# Design review: a minibinder for a family 1 glycosyl transferase domain

The binder covered a surface of helices and loops on a glycosyl transferase family 1 domain-containing protein. At one end, lysine and arginine side chains surrounded a phenylalanine. A helical stretch formed the middle, and at the other end a tryptophan lay near more basic residues.

Target sequence: MKVYLLSDMLKSIEKSGVGRALDHQKMALQKADIPYTTGQEGRVKDYDLIHINTIFPQSLLKACWARLRGKTVVYHAHSTEEDFRDSFKLANALAPLFKLWLKICYNSGHLIVTPSAYSKSLLDQYQLKAPIQVISNGIDLDYWQASQEEIQAFKARYQADPTRPLIISVGLPIKRKGIIDFVELAKDLPDYDFVWFGHTDIRFLPKEVQQAYYTKLDNLKFAGYIDRKDIRVAYAACDIYLFLTHEETEGIVLLEALASKANTIVRDIPVFDKDFHHGQNVYKGQNLEEFKSLIQDLVQGKIPNLTQAGYRAAAAKSIDQVGHQLKLAYQEAMDLADSQTGLLSKKAN

Starting binder, 84 residues: MSEIQQIILVILFFILDIYDMAIQVIKTLRGMLNSDLPDDDDDDDDDDDERDKLFKNTLSILKTGRRKLAKIIKNYEEKIEKAD

Co-folded model of the target and the binder:
């Protein structure tokens, strides 16, 4: 079985969650001893199975062409209408058209893979033709660590006073990721340093998000994009990682923070229900007052550190396990494709 | 920057994205039709050459339009900055 791991428009996606998922898939396929090629210039005829992560028009064309050439298509669903909402200006008005496009793309697959039980539950409502399997984006547990020297250098770079508690978030500075609440917490907690890592073109964000992004506080910093090696240190150096997202399909950044053993507070939303439990492996809040109380209580030692249990939750989604799961999913997808081909041969007889 | 200026930039960048997607779609179709289809016979070279010339001409038109639009966007962005 030779796999074409499609990477359409790689430069456009390489710094995104889809790009990170693609990197994890490469590692997973290597660990599972699955022969693969990545790129966008490959010929469909040279492969047995095409694994698609993108919803560009050319990605759909390649999926459809693969089907016509009798090849197996696994479509990886990273996006839902629900996570599209509140992401940028006019997103809510365009959401129904986006859902229609997702259905067209995902319906081209013999098998659909999605990162979480929650994203599967949303996609089940789309009335898609192919079966949907849950396979995490996975996490490289060995990468997410930093030395004391790296942590000290990081704190000296980002904090005028390294003794102050450091609160971080990582992600696009958009409404869906909870930037508005992050800024309000910085206003309410002036003795804590708040640093947001991530960048997007602010011109395209709703006015209220632009106002949040441009808020000037002595304890608030929008650090912009920093590469993966520096984010690794940020997770290790922080006192609290805040993931105040309103909607996700999984959230690779949560797995990164948990693998780094960061004290983690998330918004109480359905994507986290299966694997993450308040007071057991993460803390969950529903509003600013709860987030504020959790931050203060964690820093003051009034509630227990859950970082070991959080790490174990991330370890359940290791790259090794993803590789094993992908191997099984690819075999199932090929069996489904063969069943459809056999059915067509019977009709021709 | 004003709300009107933001809307104009959103529209211009959306049209630029349409150019980029159209270019990639044409490249994909050209690749499929030139490499993945059965080669019936060399006797059809004239039809294949005319088809490939159509793809090349279409790509040239799209790439030129994209470049001109990118220049328009850059000039508009500079005008906005100077007005501030």
């Amino acid at each position: 079985m030779k796999v074409y791991l499609l990477s359409d428009m790689l430069k456009s996606i390489e710094k995104s969650g889809v790009g990170r998922a693609l990197d994890h898939q490469k590692m997973a396929l290597q660990k599972a001893d699955i022969p693969y090629t990545t790129g966008q210039e490959g010929r469909v005829k040279d492969y047995d199975l095409i694994h698609i992560n993108t919803i560009f028009p050319q990605s759909l064309l390649k999926a459809c062409w693969a089907r016509l050439r009798g090849k197996t298509v696994v479509y990886h669903a990273h996006s839902t209408e629900e996570d599209f909402r509140d992401s940028f200006k006019l997103a809510n008005a365009l959401a129904p058209l986006f859902k229609l496009w997702l259905k067209i793309c995902y319906n081209s697959g013999h098998l659909i893979v999605t990162p979480s039980a929650y994203s599967k539950s949303l996609l089940d409502q789309y009335q898609l033709k192919a079966p949907i399997q849950v396979i995490s984006n996975g996490i490289d547990l060995d990468y997410w660590q930093a030395s004391q020297e790296e942590i000290q250098a990081f704190k000296a770079r980002y904090q005028a006073d390294p003794t102050r508690p450091l609160i971080i978030s990582v992600g696009l500075p958009i409404k869906r990721k909870g930037i508005i609440d992050f800024v309000e917490l910085a206003k309410d907690l002036p003795d804590y340093d708040f640093v947001w890592f991530g960048h997007t073109d602010i011109r395209f964000l709703p006015k209220e998000v632009q106002q949040a992004y441009y808020t000037k506080l002595d304890n608030l910093k929008f650090a912009g994009y920093i590469d993966r090696k520096d984010i690794r240190v940020a997770y290790a150096a922080c006192d609290i990682y805040l993931f105040l997202t309103h909607e996700e399909t999984e959230g690779i950044v949560l797995l990164e923070a948990l693998a780094s053993k960061a004290n983690t507070i998330v918004r109480d939303i359905p994507v986290f229900d299966k694997d993450f439990h308040h007071g057991q492996n993460v803390y969950k809040g529903q509003n600013l007052e709860e987030f504020k109380s959790l931050i203060q209580d964690l820093v003051q030692g009034k509630i227990p550190n859950l970082t070991q249990a959080g790490y174990r939750a991330a370890a359940a989604k290791s790259i090794d396990q993803v590789g094993h799961q992908l191997k099984l999913a690819y075999q199932e997808a090929m069996d489904l494709a063969d069943s459809q081909t056999g059915l067509l041969s019977k009709k021709a007889n | 920057m004003s709300e009107i200026q933001q809307i104009i930039l959103v529209i211009l960048f959306f049209i630029l994205d349409i150019y980029d997607m159209a270019i990639q779609v044409i490249k994909t179709l050209r690749g499929m039709l030139n490499s993945d289809l059965p080669d019936d016979d060399d006797d059809d070279d004239d039809d294949d050459d005319e088809r490939d010339k159509l793809f090349k001409n279409t790509l040239s038109i799209l790439k030129t339009g994209r470049r001109k639009l990118a220049k328009i966007i850059k000039n508009y962005e500079e005008k906005i900055e100077k007005a501030d």

All structures were computed, and each verdict reflects a predicted interface score rather than a measured affinity.

Binder helix 1 made most of the starting contacts, running from target K89, R203 and F204 past P57, Q58 and L61 to W65. Binder D36 and L37 in the following loop also met W65, while E77 on helix 2 formed a salt bridge with target R203. Each mutant was compared with the parent sequence, meaning the best design up to that point. Mutations always refer to the binder.

## The basic patch around target F204 and the ends of helix 1

The mutant Q6->F, L9->K, D36->N was far inferior by the score. In the parent sequence, Q6 hydrogen-bonded to target K89, L9 lay against target R203, and D36 hydrogen-bonded to target W65 and, through backbone, R69. The mutant could not be placed reliably. Lost polar contacts or a lysine beside an arginine may have contributed.

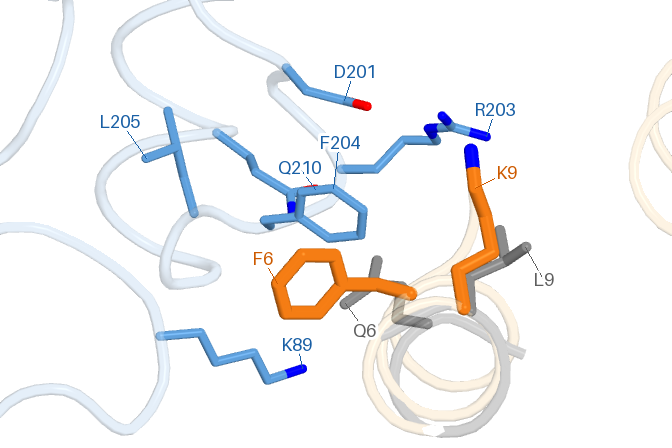
Q6->F and L9->K laid onto the parent's pose near target K89, R203 and F204, with old side chains gray, new ones orange and target residues blue. In every panel, a dashed line is a polar contact in that particular model; the discussion ignores those that don't recur across predictions.

Pairing F13->L with N75->D also gave a far inferior score. Binder F13 had rested on target R203 and F204, whereas N75 on helix 2 had no stable partner. Loss of the aromatic ring was a plausible cause, but no dependable model of the complex emerged to support it.

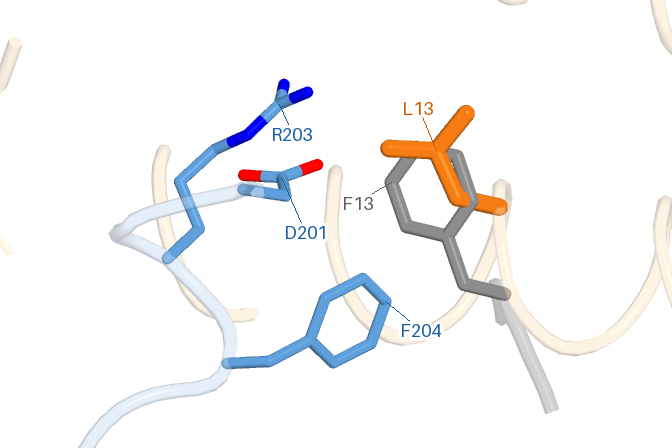
F13->L beside target D201, R203 and F204.

Q6->E with M21->Q was superior by the score and became the parent sequence. Where Q6 had hydrogen-bonded to target K89, E6 formed salt bridges with K89 and K207 and a hydrogen bond to Q210. Binder position 21, midway along helix 1, stayed against target P57. A carboxylate between lysines was the likelier source of the gain, although neither mutation was tested alone.

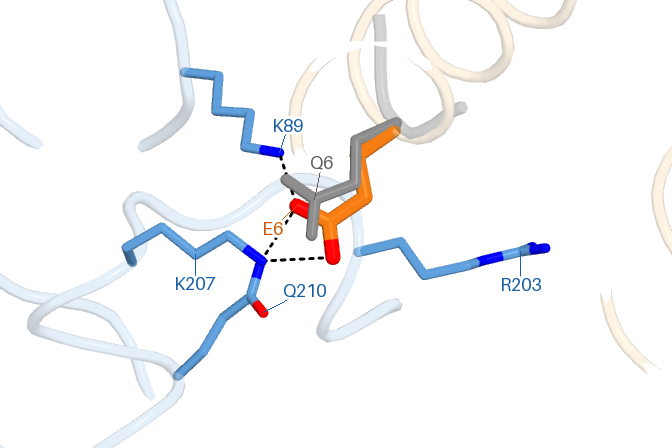
Q6->E among target K89, R203, K207 and Q210.

The combination E3->Q, F13->Y and Q24->K scored as inferior. Binder position 3 lost its contact with target K207, and L9 came away from target R203. Y13 still met target F204, and K24 kept the glutamine's contacts with target M9 and Q58. Making the binder more positive may have suited this basic surface poorly.

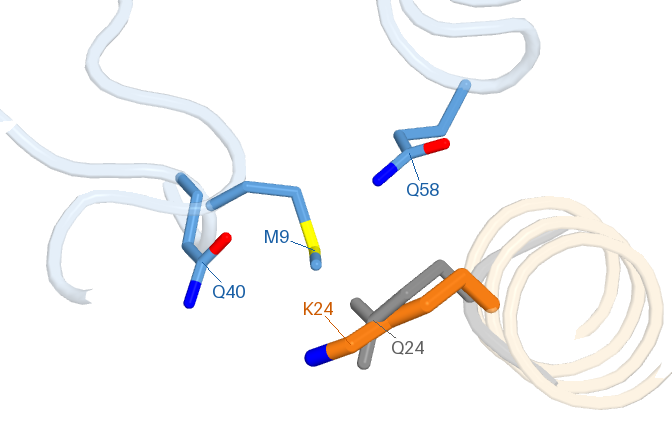
Q24->K near target M9, Q40 and Q58.

With M1->D, E6->Y and D36->I, the score was far inferior. Binder M1 had touched target R203, E6 had paired with the target lysines, and D36 had hydrogen-bonded to target V44, W65 and R69. The mutant's placement was uncertain, but replacing both carboxylates probably removed polar anchors at opposite ends of the interface.

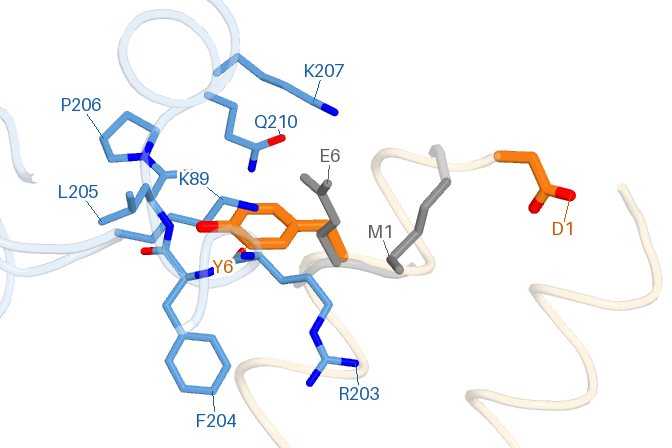
E6->Y and M1->D laid onto the parent's pose near target K89, R203, K207 and Q210.

V10->L, F13->Y and G31->F together proved superior by the score, and all were carried forward. The longer L10 kept valine's contact with target F204 and also reached K89, while Y13 remained on F204. Late in helix 1, F31 covered target E41, G42 and R43, where glycine had made no lasting contact. Binder E6 also settled against target K89 and R203, and L9 against F204. Added packing at positions 10 and 31 offered a reasonable explanation, with their shares unresolved.

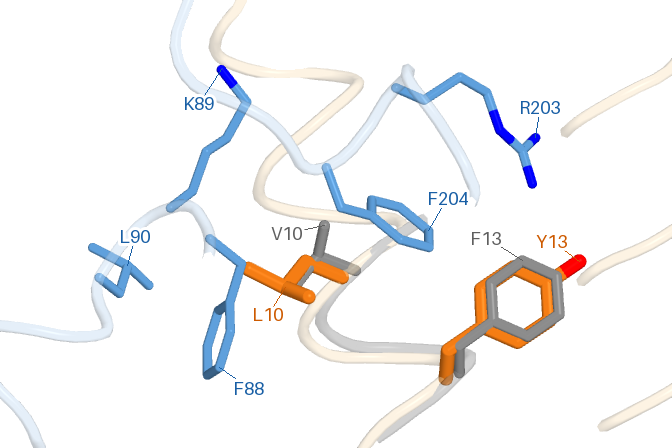
V10->L and F13->Y near target F88, K89, L90 and F204.

## The middle of helix 1 and its flanks

The mutant Q24->E, S35->T, D40->E was about level with the new parent sequence by the score and was not kept. E24 lay on target M9 and Q58, as the similarly shaped glutamine had. T35 leaned on target R43, which serine had only grazed, and binder loop position 40 still had no regular partner.

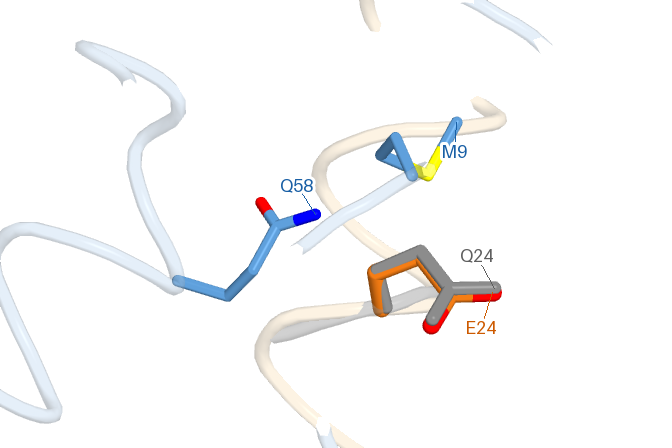
Q24->E beside target M9 and Q58.

Combining Q24->E with M32->I and D84->N left the score essentially unchanged. Position 24 kept its partners, and the binder's terminal residue 84 stayed out of steady contact. M32 had spanned target L61 and W65, while the shorter, branched isoleucine reached only W65, with no evident net cost.

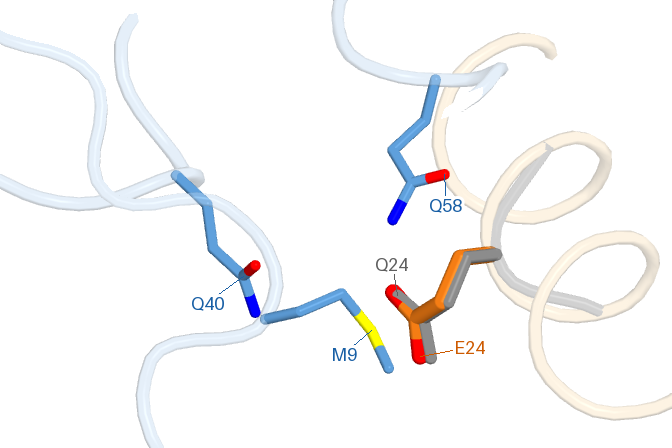
Q24->E with target M9, Q40 and Q58.

S2->T, Q24->E and T58->I likewise scored on a par with the parent sequence. Binder position 2 gave up a glancing contact with target K207, and binder position 58 on helix 2 had no persistent contact either way. E24 again met target M9 and Q58, neither of which offered a charge to pair with.

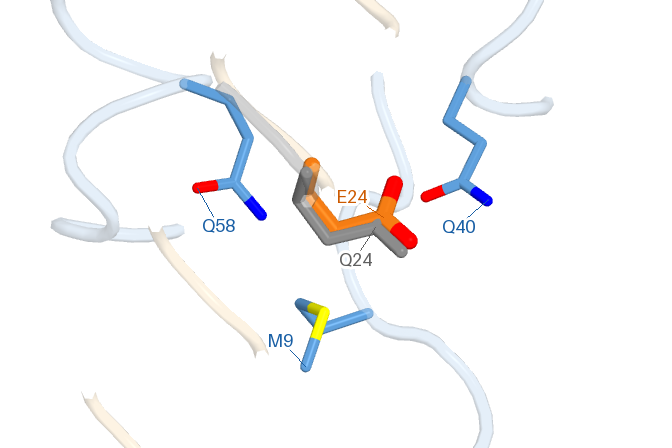
Target M9, Q40 and Q58 around Q24->E.

The set L10->E, Q21->S and M32->I was inferior by the score. E10 touched target L90 and F204 but lost leucine's contact with K89, and binder E6 stopped packing against that lysine too. S21 stayed on target P57, and I32 on W65. Since M32->I had been tolerated earlier, suspicion fell on burying an acid among hydrophobic residues, though the smaller S21 could also have mattered.

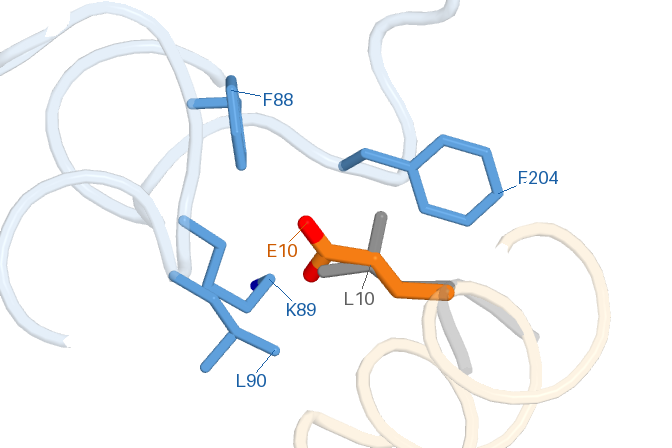
L10->E among target F88, K89, L90 and F204.

Q24->E with just D40->E was comparable to the parent sequence by the score. Contacts with target M9 and Q58 persisted, and lengthening the acid at binder position 40 found no partner. Glutamate thus appeared acceptable at position 24 without offering an advantage, and Q24 stayed.

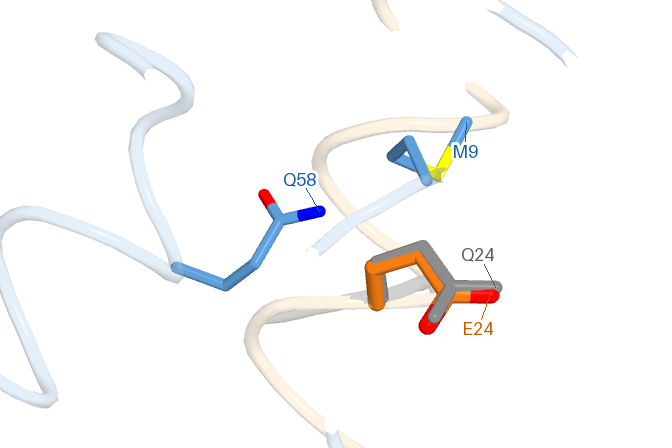
Q24->E next to target M9 and Q58.

## The target's K89 loop and W65 helix

E3->L, L10->A and M32->I produced an inferior score. L3 lacked the glutamate's contact with target K207, A10 retained target F204 but not K89, and I32 again kept only W65. Binder E6 also lost its packing against target K89 and R203. As with E10, this suggested that a large nonpolar residue at position 10 helped seat its neighbour one turn away.

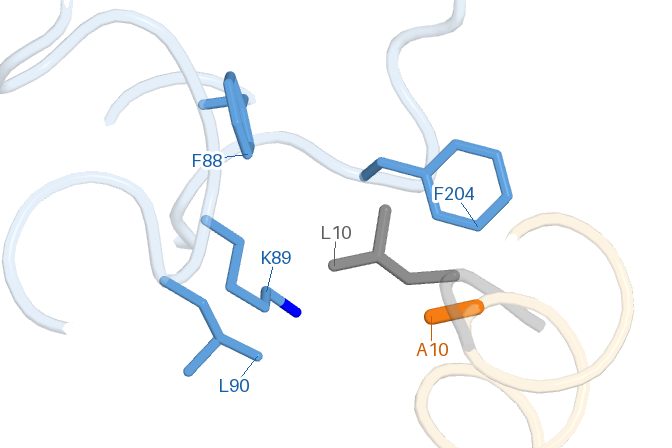
L10->A facing target F88, K89, L90 and F204.

The mutant E3->R, M32->Q, S35->E was far inferior by the score. It nevertheless gained contacts locally. Q32 left target L61, kept W65 and hydrogen-bonded to the backbone of G42 and V44, while E35 formed a salt bridge with target R43. At the other end, position 3 lost target K207, and binder E6 lost its packing on K89 and R203 and its hydrogen bond to Q210. Repulsion of R3 by the basic patch may have outweighed the new bonds.

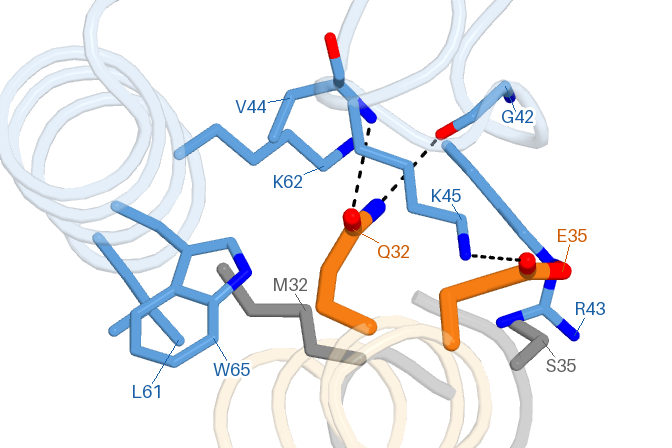
M32->Q and S35->E near target G42, R43, V44, K45 and W65.

L10->M, Y13->F and M32->I roughly matched the parent sequence by the score and were not adopted. M10 kept leucine's partners, target K89 and F204, and added L90. F13 met F204 as tyrosine had, suggesting that the hydroxyl was dispensable. I32 rested on target W65, and binder T28 gained a hydrogen bond to target Q58.

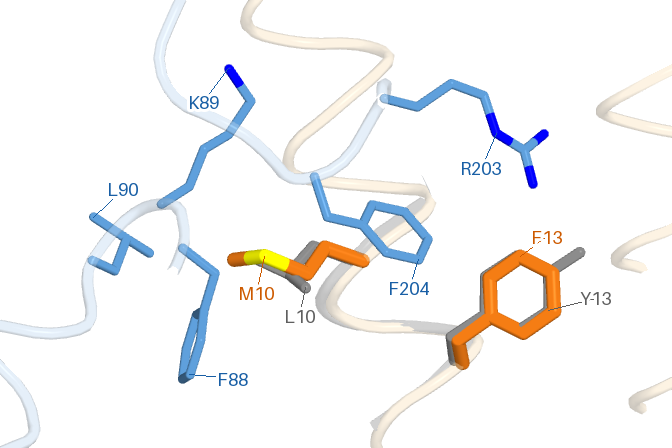
L10->M and Y13->F beside target K89, L90, R203 and F204.

By the score, E6->R with I7->R was far inferior. R6 touched only target R203, giving up the salt bridges to K89 and K207 and the hydrogen bond to Q210. R7 lost isoleucine's faint contact with target K89, and binder L10 also left that lysine. Adjacent arginines facing a positive surface made charge repulsion the natural reading.

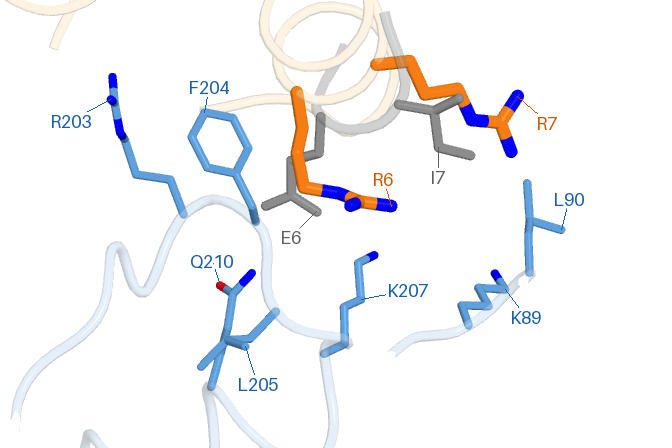
E6->R and I7->R near target K89, R203, K207 and Q210.

The mutant F14->M, M32->I, S35->T was superior by the score and replaced the parent sequence. F14 on helix 1 had made no consistent contact, but M14 reached target F88 and L94, and binder L10 gained F88 as well. I32 kept only target W65, and T35, like serine, merely brushed R43 and K45. Both of those mutations had appeared in level-scoring mutants, so the flexible methionine's hydrophobic fit was the probable, though not isolated, cause.

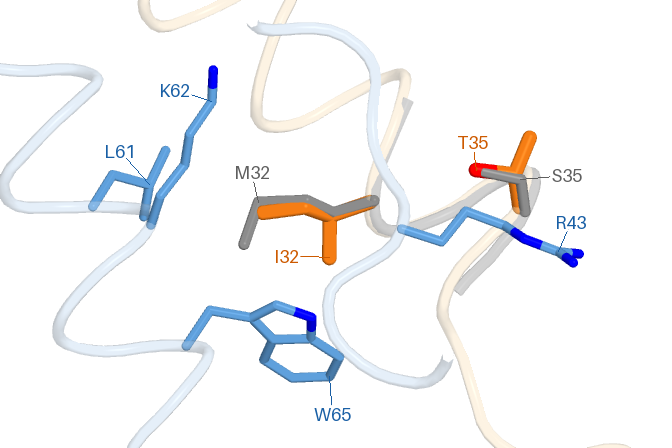
M32->I and S35->T with target R43, L61, K62 and W65.

## The target's E41 loop and binder helix 2

F31->Y, L37->I and E77->R were together inferior by the score. Y31 contacted target E41 and hydrogen-bonded to its backbone, but no longer covered G42 and R43. I37 stayed on target W65. R77 put a positive charge near target R203 in place of a salt bridge, and binder M1 lost R203 while E3 lost a salt bridge to target K89. Either the charge reversal or the reduced loop coverage could have been responsible.

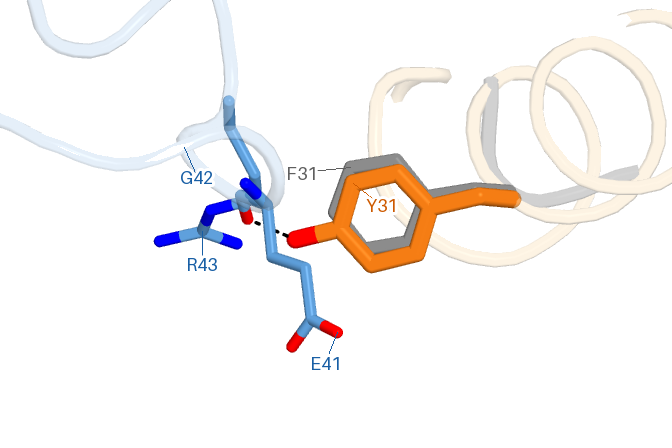
F31->Y beside target E41, G42 and R43.

## The interface as a whole

The best design carried Q6->E, V10->L, F13->Y, F14->M, M21->Q, G31->F, M32->I and S35->T. It was far superior to the start by the score, and its interface was predicted with confidence.

Final binder: MSEIQEIILLILYMILDIYDQAIQVIKTLRFILNTDLPDDDDDDDDDDDERDKLFKNTLSILKTGRRKLAKIIKNYEEKIEKAD

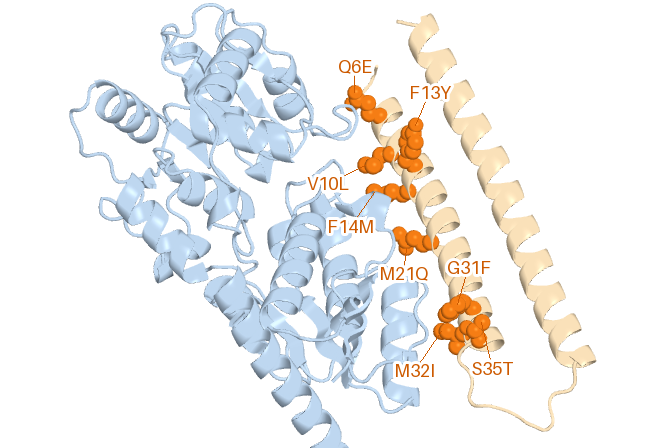
The final complex, with the target pale blue, the binder pale orange and side chains that differ from the start as orange spheres.

The predictions favored acidic binder residues facing target K89, R203 and K207. The evidence was strongest for E6, with E3 and E77 in support. Beside them, the preferred face was hydrophobic: leucine or methionine at position 10 against the target's K89 loop and F204, an aromatic ring at 13 on F204, and methionine at 14 toward F88 and L94.

Farther along, the favored designs had Q21 on target P57, F31 over E41 to R43, methionine or isoleucine at 32 on W65, and D36 hydrogen-bonding around V44, W65 and R69. Binder position 24 accepted glutamine or glutamate, and 35 accepted serine or threonine.

The predictions disfavored mutants that brought positive charge to the basic patch, made position 10 small or acidic, removed the ring at 13, or replaced D36. Because mutations always came in groups, these preferences remained inferences, the best supported being to keep an acid at position 6 with substantial nonpolar side chains beside it.